# Fitting a helical minibinder to a ShKT domain

A tyrosine stands out on the surface we are looking at, its aromatic ring set on a helix among leucines and positively charged side chains. It belongs to our target, a ShKT domain-containing protein from Strongyloidoidea.

Here is the target sequence, which may be one domain of the protein: MPCCLETIGRNSCEEMSRTKPYAFEEKCENDPDFAIIQCCQTCQTSVKDYGLKIFKKGKKSKECFDRHAKKFCLQFLYRLGAWSGMQNNEMSCEGDSLPLAFRICRKTCGFCDRRLYINNNVSDYCKEREKKYLN

And here is the starting minibinder, 84 residues long: SDKEEIEYILNLLVAVMDAIEKLVDKDPGAADKLLKMNAKQLINYLAKKYPASFKGIDLKKLKKVSPKHMKRMEKVLKKFIAQA

Predicted starting complex, target first:
Amino acid sequence: MPCCLETIGRNSCEEMSRTKPYAFEEKCENDPDFAIIQCCQTCQTSVKDYGLKIFKKGKKSKECFDRHAKKFCLQFLYRLGAWSGMQNNEMSCEGDSLPLAFRICRKTCGFCDRRLYINNNVSDYCKEREKKYLN
Amino acid sequence: SDKEEIEYILNLLVAVMDAIEKLVDKDPGAADKLLKMNAKQLINYLAKKYPASFKGIDLKKLKKVSPKHMKRMEKVLKKFIAQA
Repeated sequence: MPCCLETIGRNSCEEMSRTKPYAFEEKCENDPDFAIIQCCQTCQTSVKDYGLKIFKKGKKSKECFDRHAKKFCLQFLYRLGAWSGMQNNEMSCEGDSLPLAFRICRKTCGFCDRRLYINNNVSDYCKEREKKYLN
Repeated sequence: SDKEEIEYILNLLVAVMDAIEKLVDKDPGAADKLLKMNAKQLINYLAKKYPASFKGIDLKKLKKVSPKHMKRMEKVLKKFIAQA
């Protein structure tokens, strides 16, 4: 599962919350990219509880979709780890591209699987980021 | 070429995953059976059951896929089935 990120920036997220509080809260509730990746800290999102709620129907959930064709998103999935002979391997579901993969290839990358959230199965991206912050 | 093999694999993966979704949608317990198959068994089984999903896929070319790519496809497909 993804981790709580604030990619838009705390000051921007807090300004949005202050100036348009109802629109901000609606996005925190209904937009997984906003709630988890863009403004997670300001939304005060529990990623585990939010994922269990928003993905209660798994792959059939309203918020479980890809923004690109399945064939394009499969390139993310097929490149899990180092794949010898490929020159462009910068994108994957579980590496530094996780925020992008969650936004554009959410279904194909498997982020709609409730077992990720039940088991707290945090991505390698998040584990490496957590190590950095603890030191 | 390696690019042609990768393109074939990506098209094949789209077909296989489409067929898996159709099967699991009708029979939620089917995933356990699929997880016991290797990649070749899985592809052949699904191509017989859901031939429409494999339209435009030349299954004879599967014999030309390298062992490296066969192993990678199996890993990807097993992850997909486990999340179904």

Every structure and outcome we discuss is a computed view of the interface, with nothing measured at the bench. A script chooses the substitutions, making each mutant from the best design so far.

## The binder's first and fifth helices

We begin with a design that the model cannot place on the target with any confidence. Now, when it comes to V14→Y/A84→D, predicted binding gets worse. A small valine in the binder's first helix becomes a bulky aromatic, and the tail gains a negative charge. Neither version docks reliably, so there are no contacts to tell us why.

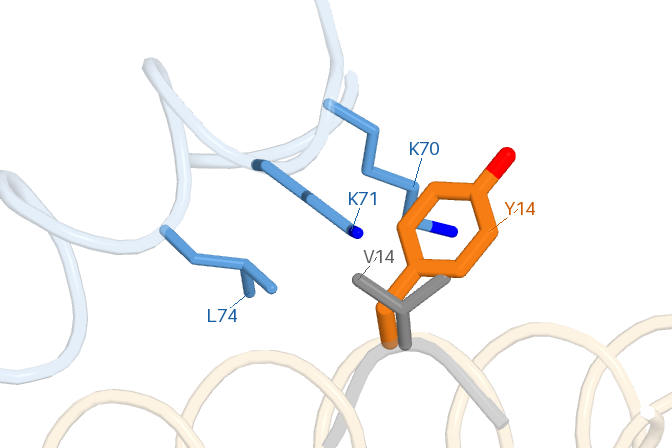
V14→Y is shown near target K70, K71 and L74, with the old side chain gray, the new one orange and the target's residues blue. The close-ups each come from a single predicted structure, whose polar contacts are dashed; the text follows the consensus of the predictions, so the two can differ.

L10→V/V14→P is likely a setback. Both substitutions fall in the first helix, and the binder's placement stays uncertain. Valine suits a helix less well than leucine, and proline cannot donate a backbone hydrogen bond, so we might infer a weakened helix.

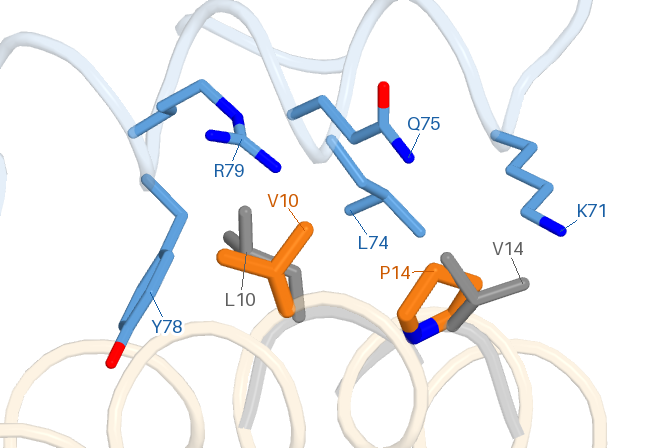
L10→V/V14→P appears beside target K71, L74, Q75 and Y78, with the old binder laid onto the new pose.

Set against the best design so far, I6→P/R72→E is predicted to underperform. This mutant puts a proline early in the first helix and reverses a charge in the fifth. Either could be costly, but without a settled complex we cannot say which.

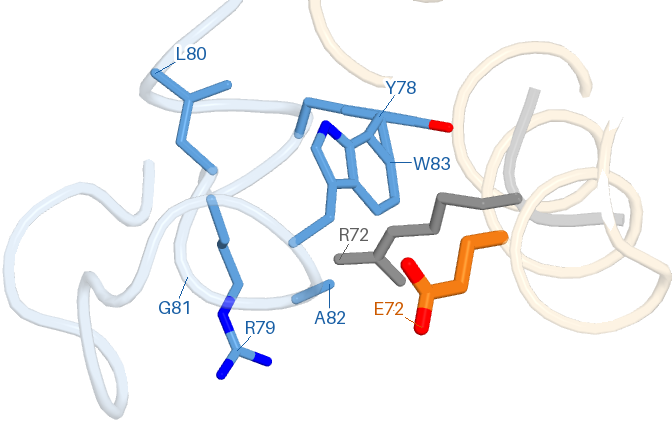
R72→E is shown with the target stretch from Y78 to W83.

The flag on E21→Q/R72→M/Q83→A/A84→Q is a possible loss of predicted affinity. The first helix gives up a negative charge, the fifth gives up a positive one, and a glutamine effectively shifts to the very end of the chain. No dependable interface emerges to explain the result.

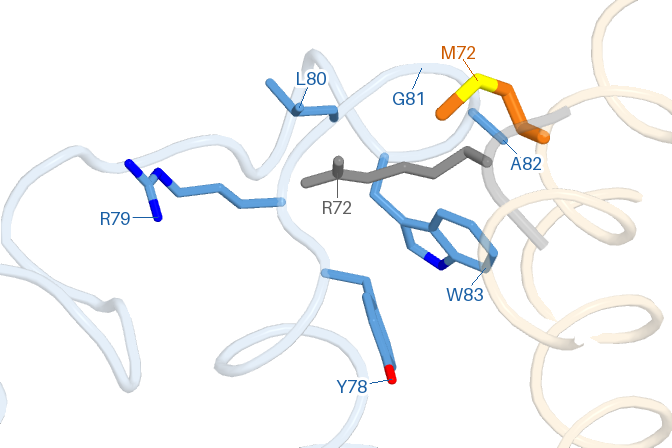
R72→M is drawn near target Y78, R79, L80 and W83.

We try L10→Y/V14→F, and binding drops, according to the model. Two aliphatic side chains, about a turn apart on the first helix, become aromatic rings. They may be too bulky for that face, although the docking is too uncertain to show a clash.

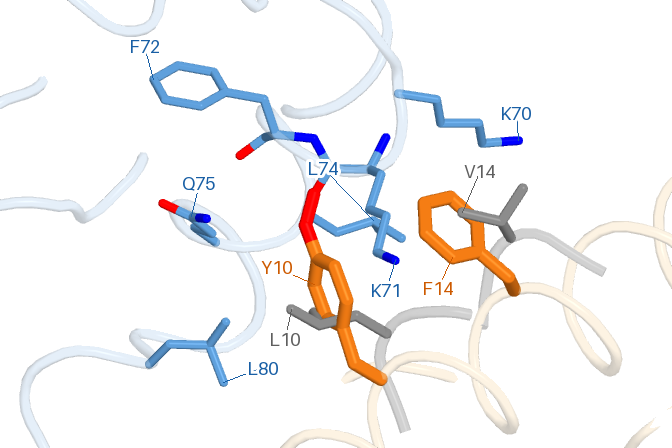
L10→Y/V14→F appears with target K70, K71, L74 and Q75.

The bottom line on D2→S/L10→F/K79→S/A82→L is poorer predicted binding. Serines replace charged residues in the first and fifth helices, while binder positions 10 and 82 gain hydrophobic bulk. Again we have no trustworthy contacts to interpret, and the starting sequence remains the best design so far.

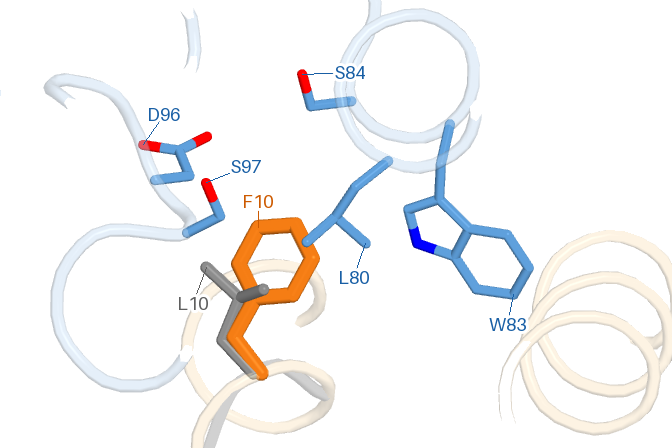
L10→F is shown near target L80, W83, S84, D96 and S97, with the old binder laid onto the new pose.

## Around target L74, L77 and Y78

When it comes to F80→L/A82→K, predicted binding gets far better. With these two fifth-helix substitutions, the binder takes up a definite position. Its new L80 nestles against target L74 and L77, and its K82 makes a backbone hydrogen bond to target R115.

Leucine is smaller than phenylalanine and has no rigid ring, so it plausibly fits more easily against that pair of target leucines. The bond at binder position 82 uses the backbone and tells us little about the need for lysine. We cannot divide the credit here, and we carry both substitutions forward.

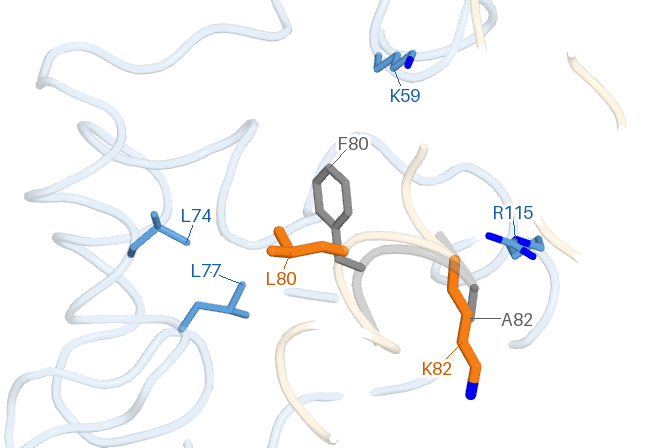
F80→L/A82→K is drawn with target K59, L74, L77 and R115.

R72→K/L80→F is likely a step backward. Binder R72 lies against target Y78, R79 and W83, close to the like charge of R79. Lysine keeps the aromatic contacts and adds a hydrogen bond to the backbone of target Y78, which looks harmless enough.

The restored phenylalanine, however, loses the hold on target L74 and L77 and finds no lasting partner. Elsewhere, binder L13 shifts from target L74 to Y78, binder M17 leaves target K70, and binder Q83 loses its bond to the backbone of target T108. Phenylalanine is thus the likelier culprit, and we keep neither substitution.

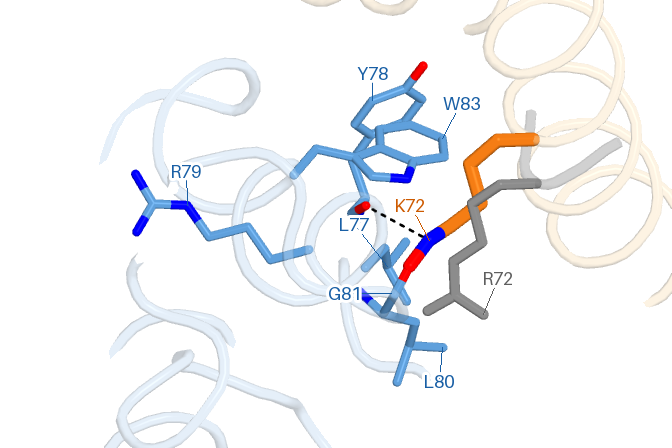
R72→K appears alongside target Y78, R79 and W83.

Compared with the best design so far, I6→Y/L10→V/N11→T/K82→Y is predicted to fall far short. Look at what the original residues do. Binder I6 touches target L80, binder L10 sits among target K71, L74 and Q75, and binder N11 hydrogen-bonds to target K71. Over on the fifth helix, K82 has its backbone bond to target R115.

The mutant no longer docks convincingly. Valine and threonine both branch close to the backbone and may spoil the reach or stability of the first helix, but any of the four substitutions could contribute.

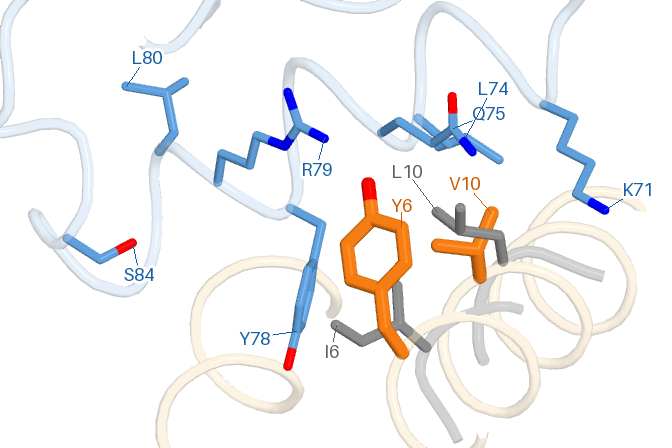
I6→Y/L10→V is shown with target K71, L74, Q75 and L80.

The flag on L13→H/M73→I is a possible large loss of predicted affinity. Beforehand, binder L13 rests on target L74, while binder M73 only grazes target Y78. Afterward, the model cannot settle on a placement. A polar histidine against a leucine is a plausible cause, though the isoleucine could also disturb the fifth helix.

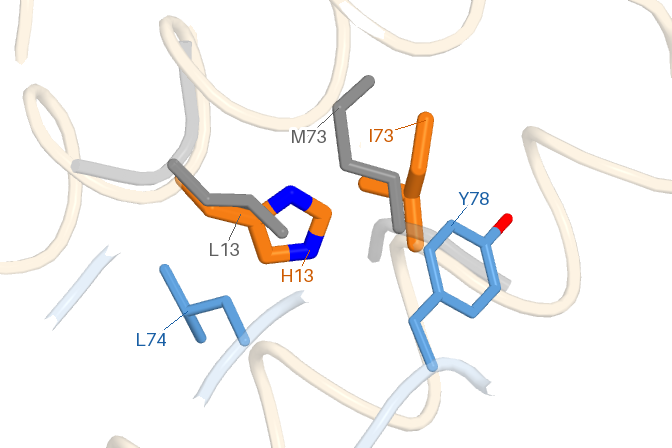
L13→H/M73→I is drawn beside target L74 and Y78.

## The polar rim and the first helix

We try K3→R/K68→Q/M73→R/Q83→R, and modelled binding drops sharply. Binder K3 has no regular partner, binder K68 leans on target W83, and binder M73 skims target Y78. Binder Q83 does more, hydrogen-bonding to the backbone of target T108 and lying against G110.

With the substitutions, the defined complex disappears. New arginines at positions 73 and 83 may be unwelcome near a target surface already rich in positive charge, though that remains an inference.

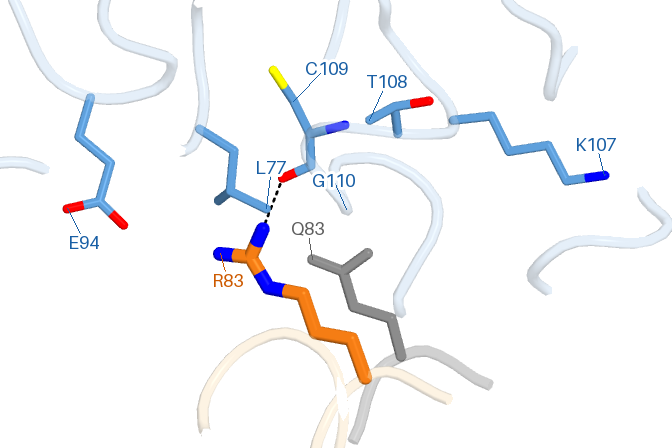
Q83→R appears near target K107, T108, C109 and G110.

The bottom line on N11→D/H69→Q is improved predicted binding. On the first helix, the hydrogen bond from N11 to target K71 becomes a salt bridge, as aspartate offers the lysine an opposite charge. On the fifth, glutamine keeps a hydrogen bond to target Y78, although the additional backbone bond seen with histidine goes.

The salt bridge is the tempting explanation, but the two substitutions arrive together. Both join the best design so far.

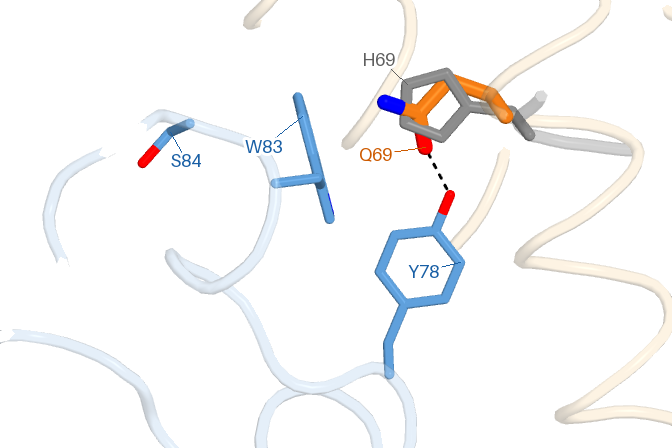
H69→Q is shown with target Y78, W83 and S84.

Now, with L13→P/K82→E, predicted binding gets worse. Locally, little seems to happen: proline still touches target L74, and glutamate keeps the backbone bond to target R115.

The differences lie around them. Binder I6 leaves target W83, binder V14 leaves target L74, and binder Q69 loses its hydrogen bond to target Y78. Meanwhile, binder I9 gains a backbone bond to that tyrosine, and binder L10 picks up target Y78 and L80. This rearrangement would fit a proline distorting the first helix, though the charge reversal may matter too.

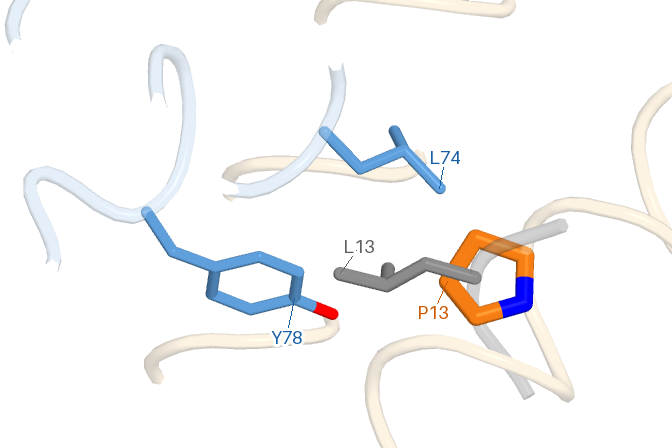
L13→P is drawn next to target L74 and Y78.

D11→N/K68→R is likely a wash. Binder position 11 goes back from a salt bridge to a hydrogen bond with target K71, and binder position 68 only brushes target W83 with either side chain.

This should make us cautious about that salt bridge. Unless arginine is compensating for its loss, the earlier gain may owe more to binder Q69 than the contacts suggest. The best design so far keeps D11 and K68.

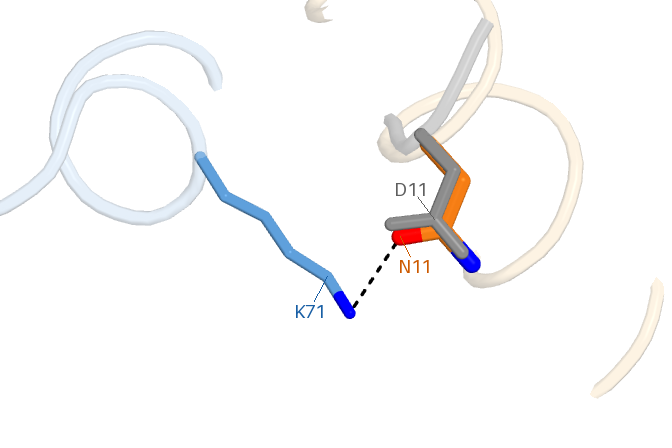
D11→N appears with target K71.

## The binder's tail and the target's loops

Set against the best design so far, R72→K/L77→Q/Q83→Y/A84→Q is predicted to come out ahead. Binder K72 stays against target Y78 and adds hydrogen bonds to the backbones of target Y78 and R79. Binder position 77 makes no consistent contact before or after. Binder Y83 gives up glutamine's bond to target T108 but covers both C109 and G110, where glycine's lack of a side chain may leave room for a ring. Binder Q84 reaches far enough to hydrogen-bond to target K59, which alanine hardly meets.

The first helix responds too. Its E21 and D25 gain salt bridges to target K107 and K59, respectively, and its L13 gains target Y78, while its I6 loses target W83. We carry all four substitutions forward without singling one out. Finding K72 here also strengthens our suspicion of phenylalanine in R72→K/L80→F.

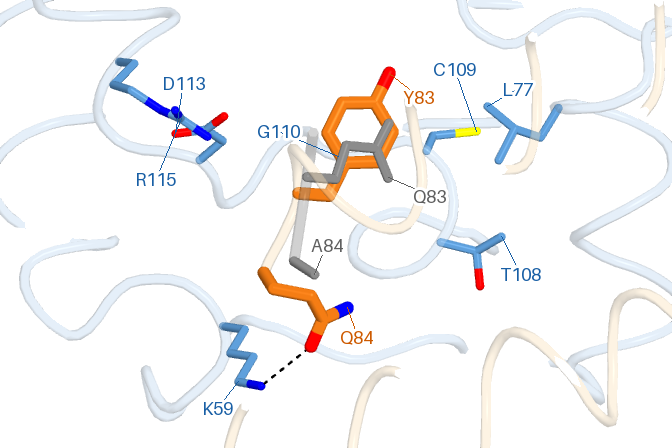
Q83→Y/A84→Q is shown among target K59, T108, C109, G110 and R115.

The flag on D25→Y/K79→F is a possible steep fall in predicted affinity. Binder D25 loses its salt bridge to target K59, and the tyrosine finds nothing steady in exchange. Binder F79 keeps lysine's contact with target L77 and adds C109, while binder Y83 picks up target D113.

Along the first helix, though, L13, V14 and M17 lose their respective contacts with target L74, K70 and T108. Extra packing by one helix apparently cannot make up for loosening the other. Either substitution could be responsible, and neither is kept.

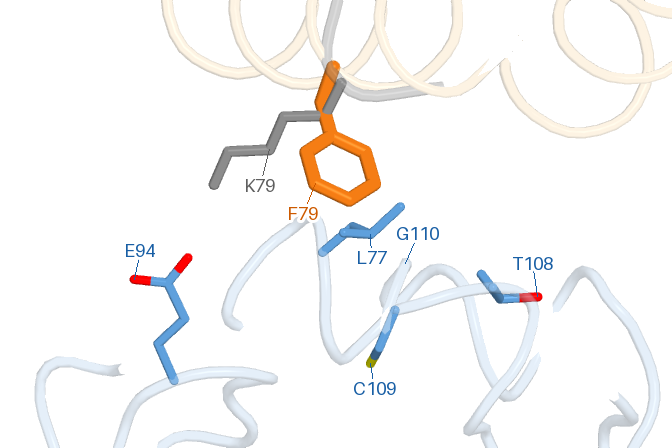
K79→F is drawn with target L77, E94, T108, C109 and G110.

## The whole interface

The best design overall carries N11→D/H69→Q/R72→K/L77→Q/F80→L/A82→K/Q83→Y/A84→Q. It is predicted to bind far better than the start, with a confidently modelled interface.

Here is its sequence: SDKEEIEYILDLLVAVMDAIEKLVDKDPGAADKLLKMNAKQLINYLAKKYPASFKGIDLKKLKKVSPKQMKKMEKVQKKLIKYQ

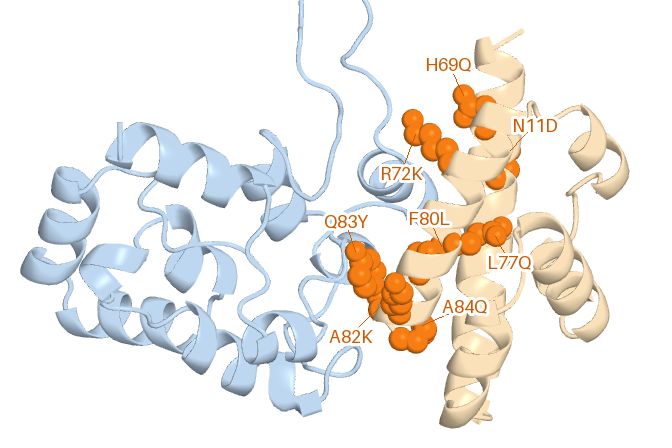
The final complex shows the target in pale blue and the binder in pale orange, with side chains that differ from the start as orange spheres.

So what does this target want? The predictions favor two binder helices sharing the hydrophobic patch formed by target L74, L77 and Y78. The first helix supplies I9, L10, L13, V14 and M17, and the fifth supplies V76 and L80, all nonpolar and none aromatic. The best-supported preference is leucine over phenylalanine at binder position 80, although no mutant changes it alone.

Around that core, the predictions favor acidic side chains facing the target's lysines. Binder E7 and D11 meet target K71, binder D18 and E21 meet target K70, binder E21 also reaches target K107, and binder D25 meets target K59. Asparagine may serve about as well at position 11. The favored design also has hydrogen-bonding Q69 and K72 beside target Y78, an aromatic Y83 over target C109 and G110, and a polar Q84 reaching target K59.

The predictions disfavor mutants with prolines in the first helix, histidine at position 13, arginines at 73 and 83, or aromatics at 25 and 79. Aromatics at 10 and 14 also fail to rescue the starting design. Each warning comes from combined substitutions, but together they point toward intact helices, a compact hydrophobic center and a rim that complements the target's positive charge.